Single replacements in a minibinder against a DUF6457 domain-containing protein

The target is a DUF6457 domain-containing protein from Actinomycetes, and its sequence, possibly one domain of the whole, is: MRGDETEKMAAMNRWLDAVCAELEVDRSVMDANSAALLRLISDVAHGPSRPGAPLTAFLVGLAGASAPGPAAPAVGERIEKVSRLVESWPGAGAPA
The binder is a 63-residue minibinder, and its starting sequence is: VDKKKIASTIVLVTVKGVAKFIEEVKKEKEEGKISDEEAEEDIKIALAVAKAAIELAKKILES

Predicted starting complex, target first:
Amino acid sequence: MRGDETEKMAAMNRWLDAVCAELEVDRSVMDANSAALLRLISDVAHGPSRPGAPLTAFLVGLAGASAPGPAAPAVGERIEKVSRLVESWPGAGAPA
Amino acid sequence: VDKKKIASTIVLVTVKGVAKFIEEVKKEKEEGKISDEEAEEDIKIALAVAKAAIELAKKILES
């Protein structure tokens, strides 16, 4: 379990490093928000919609990217807002 | 100047979320909670989202 998770984290970090190199960008937004984002994705996949989870990540990234000011807090605020939406979402798929 | 911030934010957040989602899908398939076909479809969707985010980011940097 822990050894396997370490390998998965290493693979993810190598991918993100390659993406940052391709885009010539700093990965600081990711470092600041990593734990909160991973928790949100797990919650979306286990609650509202499993296939919706990757789209949620995209929408959070898009919204955070569009916000004025530093990206790290902007993404963090959007993760928190979506996390609250998940907490209030009906478990049986019924609208609130 | 803000193009770098915009592109990197979209890609880094999307790709990290996609990777976590694929991990969850593989776990649920191993646990028998979803079929092989459902897992394959979920993974295809996730990779398509990541690819779209990268392509969008490249267009932003080129614009």
């Amino acid at each position: 379990m822990r050894g396997d998770e370490t390998e998965k984290m290493a693979a993810m970090n190598r991918w993100l490093d390659a993406v940052c190199a391709e885009l010539e960008v700093d990965r600081s937004v990711m470092d600041a928000n990593s734990a909160a984002l991973l928790r949100l994705i797990s919650d979306v996949a286990h609650g509202p919609s499993r296939p919706g989870a990757p789209l949620t990540a995209f929408l959070v990234g898009l919204a955070g990217a569009s916000a004025p000011g530093p990206a790290a807090p902007a993404v963090g605020e959007r993760i928190e807002k979506v996390s609250r939406l998940v907490e209030s979402w009906p478990g049986a798929g019924a609208p609130a | 100047v803000d193009k770098k911030k915009i592109a990197s934010t979209i890609v880094l957040v999307t790709v990290k979320g996609v990777a976590k989602f694929i991990e969850e899908v593989k776990k649920e398939k191993e646990e028998g909670k979803i079929s092989d076909e459902e897992a394959e479809e979920d993974i295809k969707i996730a990779l398509a989202v990541a690819k779209a985010a990268i392509e969008l980011a490249k267009k932003i940097l080129e614009s």
All structures and outcomes here are computed, not measured: each mutant is judged on a modelled complex and on how well its interface scores.

The starting design is the first template. On its second helix, Ala57 packs against the target's Leu23. What does Ala57→His do there?

Result: the mutant comes out behind in the prediction, by a plain margin, and the template stays. His57 has no reliably placed contacts in the model. A likely reason is that histidine is bulkier and more polar than alanine, which suits a leucine neighbor less well.

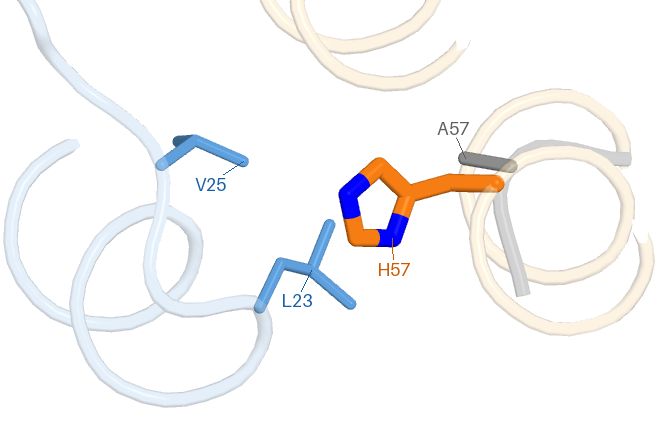
Ala57→His, with the old side chain in gray, the new one in orange, and the target's Leu23 and Val25 in blue. Only one of the repeated predictions is pictured each time, with dashes for its possible hydrogen bonds; the discussion ignores those that don't recur across predictions.

Also on helix 2, Ala53 rests on the target's Phe58. Methionine is also hydrophobic, but much longer. How does Ala53→Met fare?

Result: this replacement is expected to hurt, and by a large margin, so the template is unchanged. The model gives no trustworthy placement for Met53. Size is the probable problem: the small alanine may fit close to Phe58 where a long side chain does not.

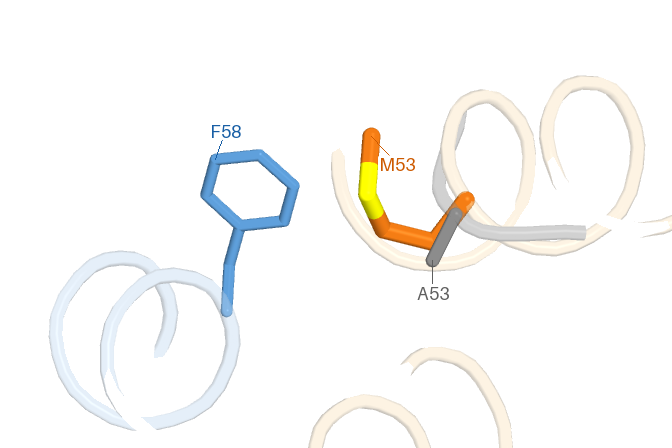
Ala53→Met beside the target's Phe58.

Further back along the same helix, Ala46 touches the target's Pro54. What if a branched, greasy side chain takes its place, as in Ala46→Ile?

Result: Ala46→Ile is computed to be strongly unfavorable, and the template is kept. Where Ile46 would sit is uncertain in the model. Since isoleucine is as hydrophobic as this neighbor could ask, its extra bulk is the likelier fault.

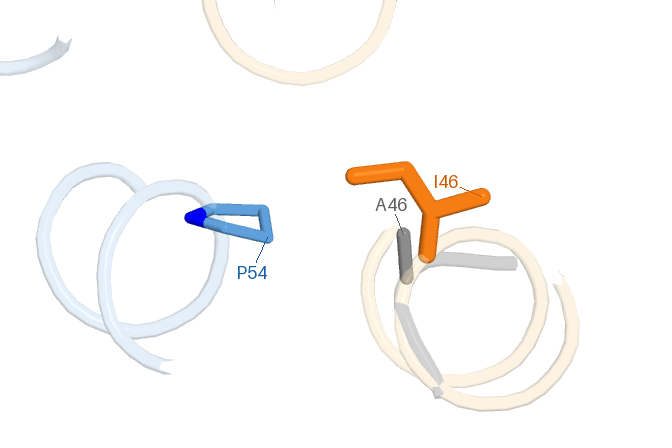
Ala46→Ile beside the target's Pro54.

Does the shape of the side chain matter at that position? Ala46→Leu puts a differently branched residue in place of the same alanine, facing the same target Pro54.

Result: the mutant falls far behind in the prediction, and the template stands. Leu46, too, lacks a dependable position. Two large hydrophobic residues now share this outcome, which again points to limited space.

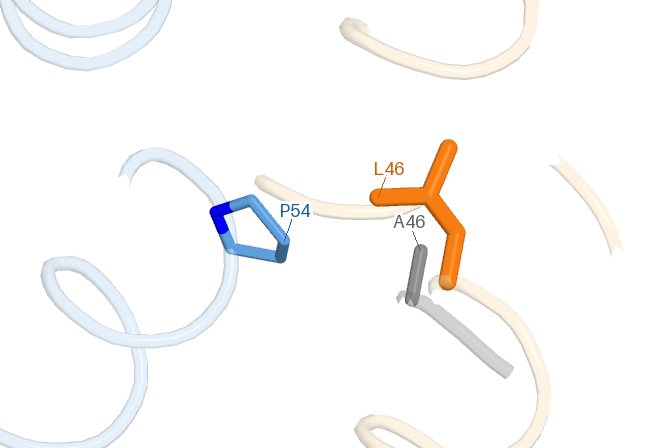
Ala46→Leu beside the target's Pro54.

On helix 1, Phe21 reaches into a group of target residues: Ala45, Arg50, Pro51, Ala53 and Pro54. How much does the interface depend on that ring? Phe21→Thr swaps it for something small and mildly polar.

Result: the prediction sees about the same binding, so the template is not replaced. Thr21 keeps only the contact with the target's Pro54, and binder Val25 now packs against the target's Arg50. That new contact may offset part of the loss, but the contacts do not fully explain the tie.

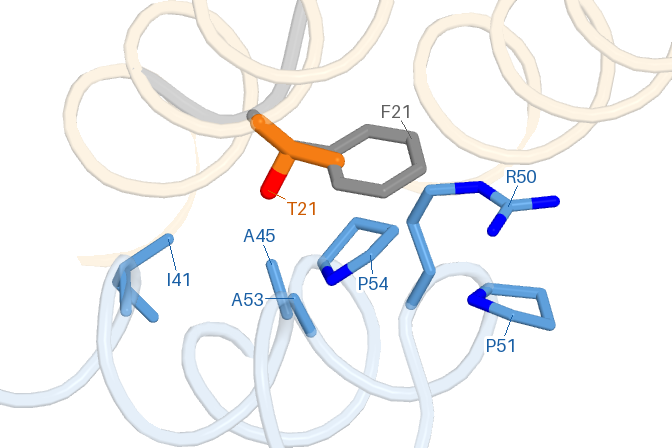
Phe21→Thr, with the target's Ile41, Ala45, Arg50, Pro51, Ala53 and Pro54.

Near the end of helix 1, Glu28 hydrogen-bonds to the target's His46 and forms a salt bridge with its Arg50. Is the negative charge needed? Glu28→Gln removes it while keeping the size and the polarity.

Result: there is no real change in the prediction, and the template carries on. Gln28 makes only light contact with the target's Ala45, His46 and Arg50. Its remaining polarity probably suits these surroundings well enough, even without the salt bridge.

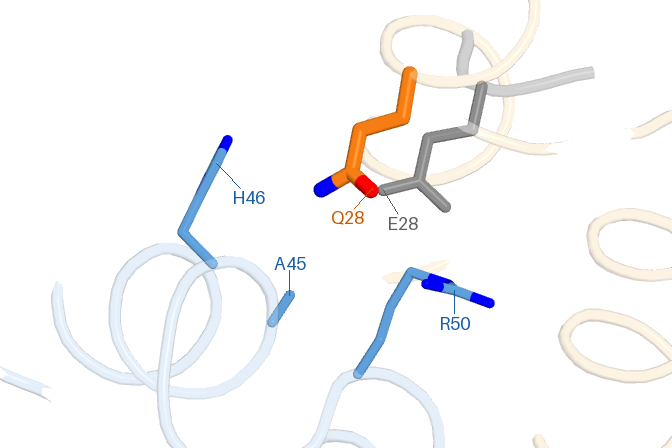
Glu28→Gln, with the target's Ala45, His46 and Arg50.

Back at Phe21, which still packs on Ala45, Arg50, Pro51, Ala53 and Pro54 of the target, what does a long, positively charged side chain do? The mutant is Phe21→Lys.

Result: this one is expected to hurt badly, and the template remains. Lys21 has no settled place in the model. A positive charge among mostly nonpolar residues, and near the target's own positive Arg50, is a likely cause; the uncharged threonine avoids both problems.

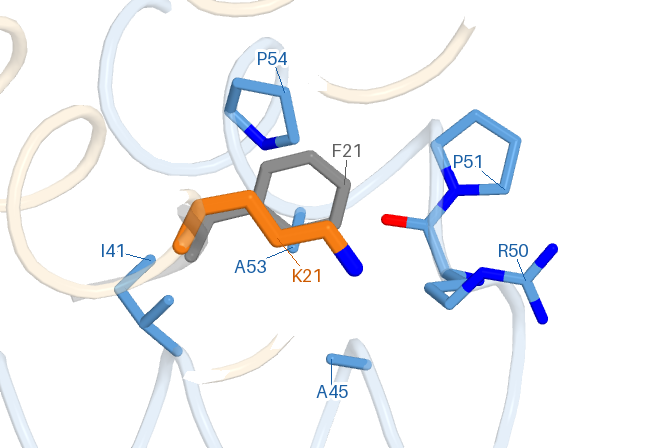
Phe21→Lys laid onto the earlier design's pose, with the target's Ile41, Ala45, Arg50, Pro51, Ala53 and Pro54.

Binder Ile10, on helix 1, packs against the target's Phe58, Leu62 and Ala65. What follows from Ile10→Asp, which places a negative charge there?

Result: the mutant is computed to be far less favorable than the template, which is retained. The model cannot place Asp10 with confidence. All three target neighbors are nonpolar, so a charged group there probably loses its contact with water and gains nothing in return.

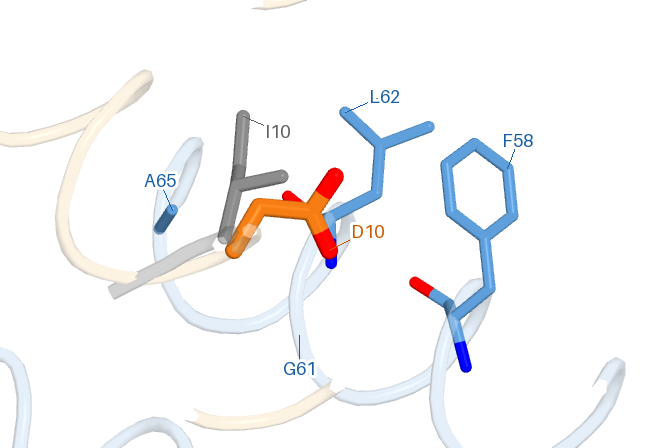
Ile10→Asp, with the target's Phe58, Gly61, Leu62 and Ala65.

Val49, on helix 2, lies against the target's Pro54 and Leu55. Is there anything to gain from one more carbon, as in Val49→Ile?

Result: the two designs come out level in the prediction, and the template holds its place. Ile49 touches the same two target residues, Pro54 and Leu55. The likely reading is that so small a change in size, with no change in polarity, alters little.

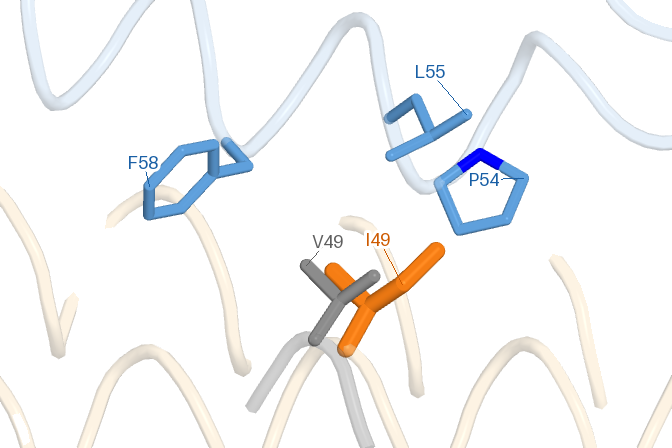
Val49→Ile, with the target's Pro54, Leu55 and Phe58.

Asp42, at the start of helix 2, forms a salt bridge with the target's Arg50. What happens when its charge is reversed by Asp42→Arg?

Result: the replacement comes out far behind in the prediction, leaving the template as it was. Arg42 has no clear position. The mutant gives up a salt bridge and brings one positive charge toward another, and that repulsion is the probable reason.

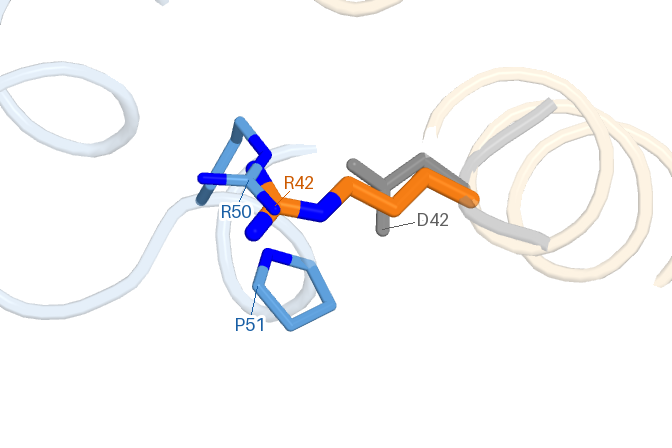
Asp42→Arg laid onto the earlier design's pose, with the target's Arg50 and Pro51.

Ile34 sits in the loop between the helices and only grazes the target's Arg50. Does the side chain matter? Ile34→Gly removes it altogether.

Result: the prediction hardly moves, and the template is kept. Gly34 has no lasting contact with the target. Because the isoleucine contributed so little contact, its absence probably costs little.

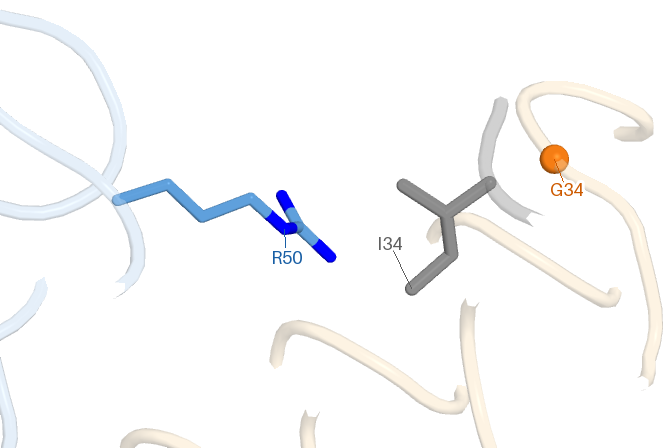
Ile34→Gly beside the target's Arg50.

On helix 2, Ile45 has only a slight contact with the target's Pro51. Leucine has the same number of atoms, arranged differently. What does Ile45→Leu do?

Result: the mutant comes out ahead in the prediction and becomes the new template. Leu45 packs against both Pro51 and Pro54 of the target. Binder Lys16 and Glu24 each lose a hydrogen bond, to the target's Ser34 and His46, so the gain plausibly comes from the added nonpolar contact.

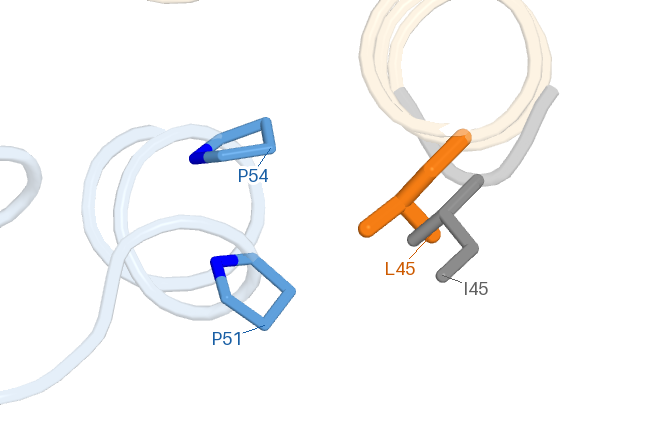
Ile45→Leu, with the target's Pro51 and Pro54.

In this template, which now carries Leu45, Glu24 on helix 1 packs against the target's Ser42 and hydrogen-bonds to it. How does Glu24→Pro change matters?

Result: Glu24→Pro is computed to be highly unfavorable, so the template with Leu45 stays. Pro24 keeps no steady contact with the target, and binder Glu28 loses its hydrogen bond to the target's His46. Proline fits poorly within a helix and lacks glutamate's polar group; either could be responsible.

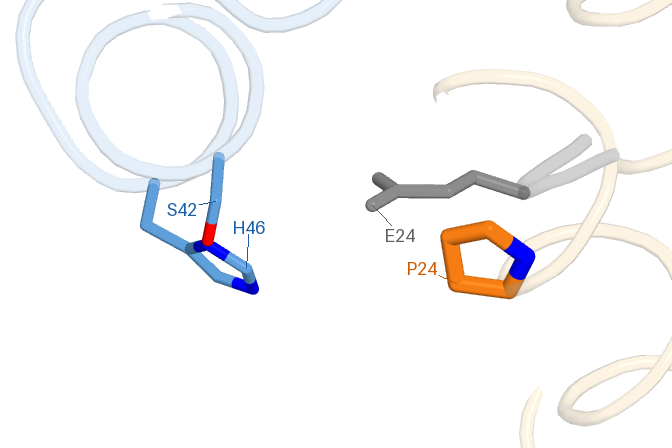
Glu24→Pro, with the target's Ser42 and His46.

With Leu45 now next door, is there a different answer for Ala46→Leu? The alanine still packs against the target's Pro54.

Result: the replacement is again expected to hurt greatly, and the template does not change. Leu46 still cannot be placed reliably. Its neighbor's identity makes no evident difference, which is consistent with a lack of room at position 46 itself.

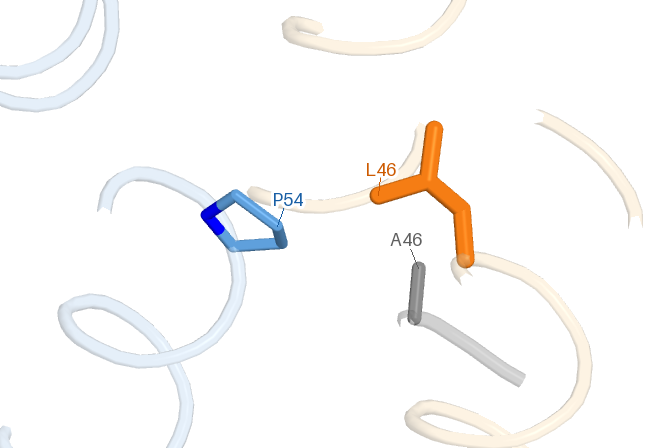
Ala46→Leu beside the target's Pro54, in the template with Leu45.

Asp42 still holds its salt bridge with the target's Arg50. What if an aromatic ring stands there instead of a charge, through Asp42→Tyr?

Result: this mutant is computed to be more favorable and becomes the template, carrying Tyr42 and Leu45. Tyr42 packs against the target's Arg50 and Pro51. A large aromatic side chain can lie against both an arginine and a proline, which may more than repay the lost salt bridge.

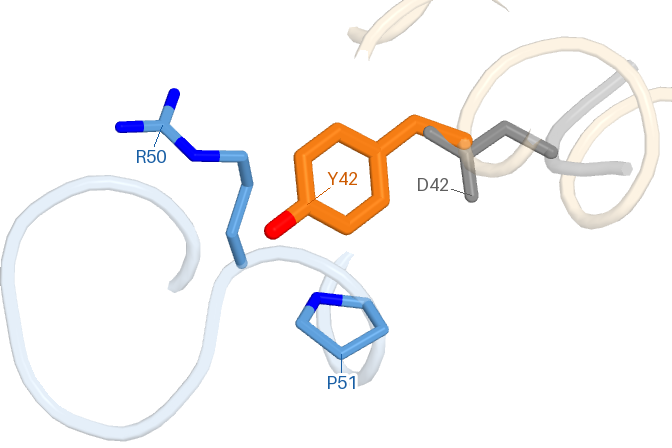
Asp42→Tyr, with the target's Arg50 and Pro51.

Glu28 again hydrogen-bonds to the target's His46 and pairs with its Arg50. Glutamine has been tried here; what does a side chain with no polar group do, in Glu28→Leu?

Result: the prediction puts the mutant far behind, and the template is retained. Leu28 has no position the model supports. Leucine is similar in size to glutamine but cannot hydrogen-bond, so polarity seems to be what these target neighbors call for.

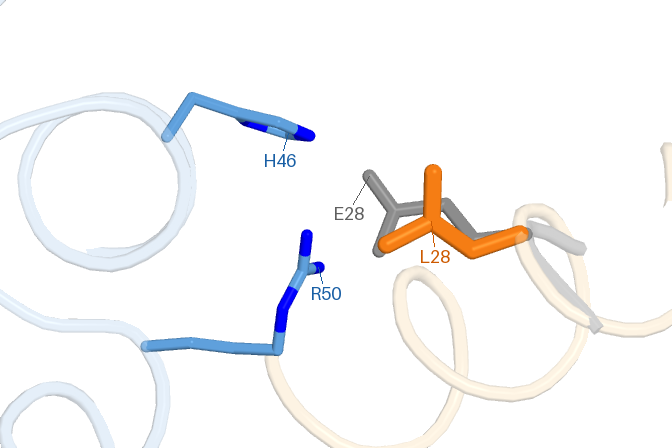
Glu28→Leu laid onto the earlier design's pose, with the target's His46 and Arg50.

Lys16, midway along helix 1, packs against the target's Met30, Leu37 and Leu38. What becomes of the interface when Lys16→Leu takes away the charge?

Result: Lys16→Leu is expected to help, and it joins Tyr42 and Leu45 in the new template. Leu16 packs against the target's Met30 and Leu37, though no longer against Leu38. An uncharged side chain probably suits this nonpolar patch better, even with one contact fewer.

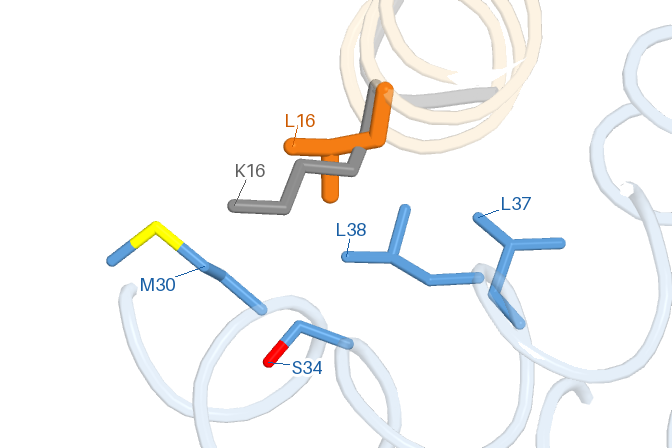
Lys16→Leu, with the target's Met30, Ser34, Leu37 and Leu38.

Thr14, also on helix 1, packs against the target's Phe58. What does a longer, charged side chain do in its place? The mutant is Thr14→Lys.

Result: the mutant trails the template by a wide margin in the prediction, and is not adopted. No firm placement emerges for Lys14. Its greater length and its charge both look ill-suited to a spot beside a phenylalanine, and this mutant cannot separate the two.

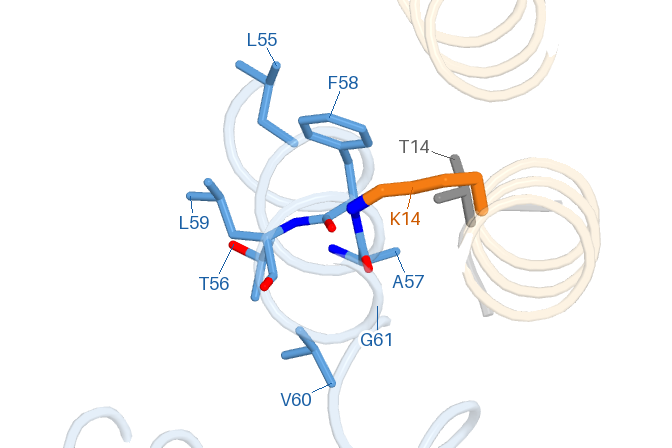
Thr14→Lys laid onto the earlier design's pose, with target residues Leu55 to Gly61.

Ile10 still packs against the target's Phe58, Leu62 and Ala65. Can an aromatic ring do the same work, as in Ile10→Phe?

Result: binding is predicted to be about the same, so the template stays as it is. Phe10 packs against the target's Phe58, Gly61 and Leu62, giving up Ala65. One nonpolar side chain replaces another, which probably explains why so little changes.

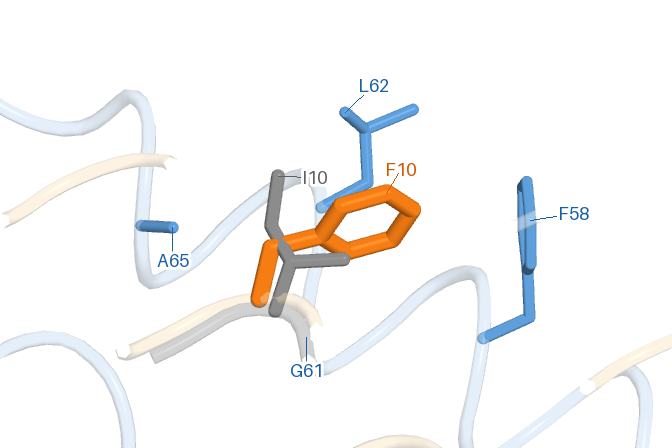
Ile10→Phe, with the target's Phe58, Gly61, Leu62 and Ala65.

The best design overall is therefore the template carrying Lys16→Leu/Asp42→Tyr/Ile45→Leu, computed to be far more favorable than the starting design: VDKKKIASTIVLVTVLGVAKFIEEVKKEKEEGKISDEEAEEYIKLALAVAKAAIELAKKILES

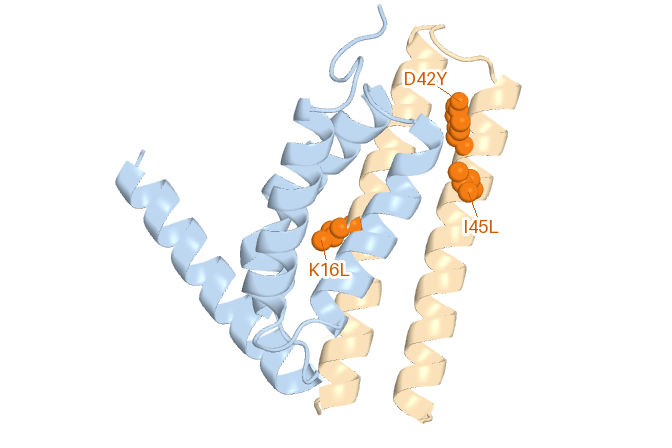
The whole final complex, with the target in pale blue, the binder in pale orange, and the side chains that differ from the start as orange spheres.

What does this target want from a binder? The predictions favor nonpolar side chains on helix 1 where it meets the target's own nonpolar surface. Position 10 accepts isoleucine or phenylalanine but not aspartate, and position 16 does better with leucine than with lysine. Position 21 tolerates phenylalanine or threonine, but not lysine. Thr14 is best not exchanged for lysine.

Around the target's His46 and Arg50, the needs are different. Position 28 should stay polar: glutamate and glutamine come out level, while leucine does badly. Position 42 favors tyrosine over aspartate, and arginine is to be avoided. Glu24 should not become proline, though that one mutant leaves open whether the helix or the lost polar group matters more.

Helix 2 lies close to the target's Pro51, Pro54 and Phe58. Leucine is favored at position 45, and valine or isoleucine serves equally at 49. Positions 46 and 53 are predicted to need something small: alanine stays at both, since isoleucine and leucine fail at 46 and methionine fails at 53. Alanine is also preferred to histidine at 57, by a smaller margin. The loop residue at 34 appears to matter little.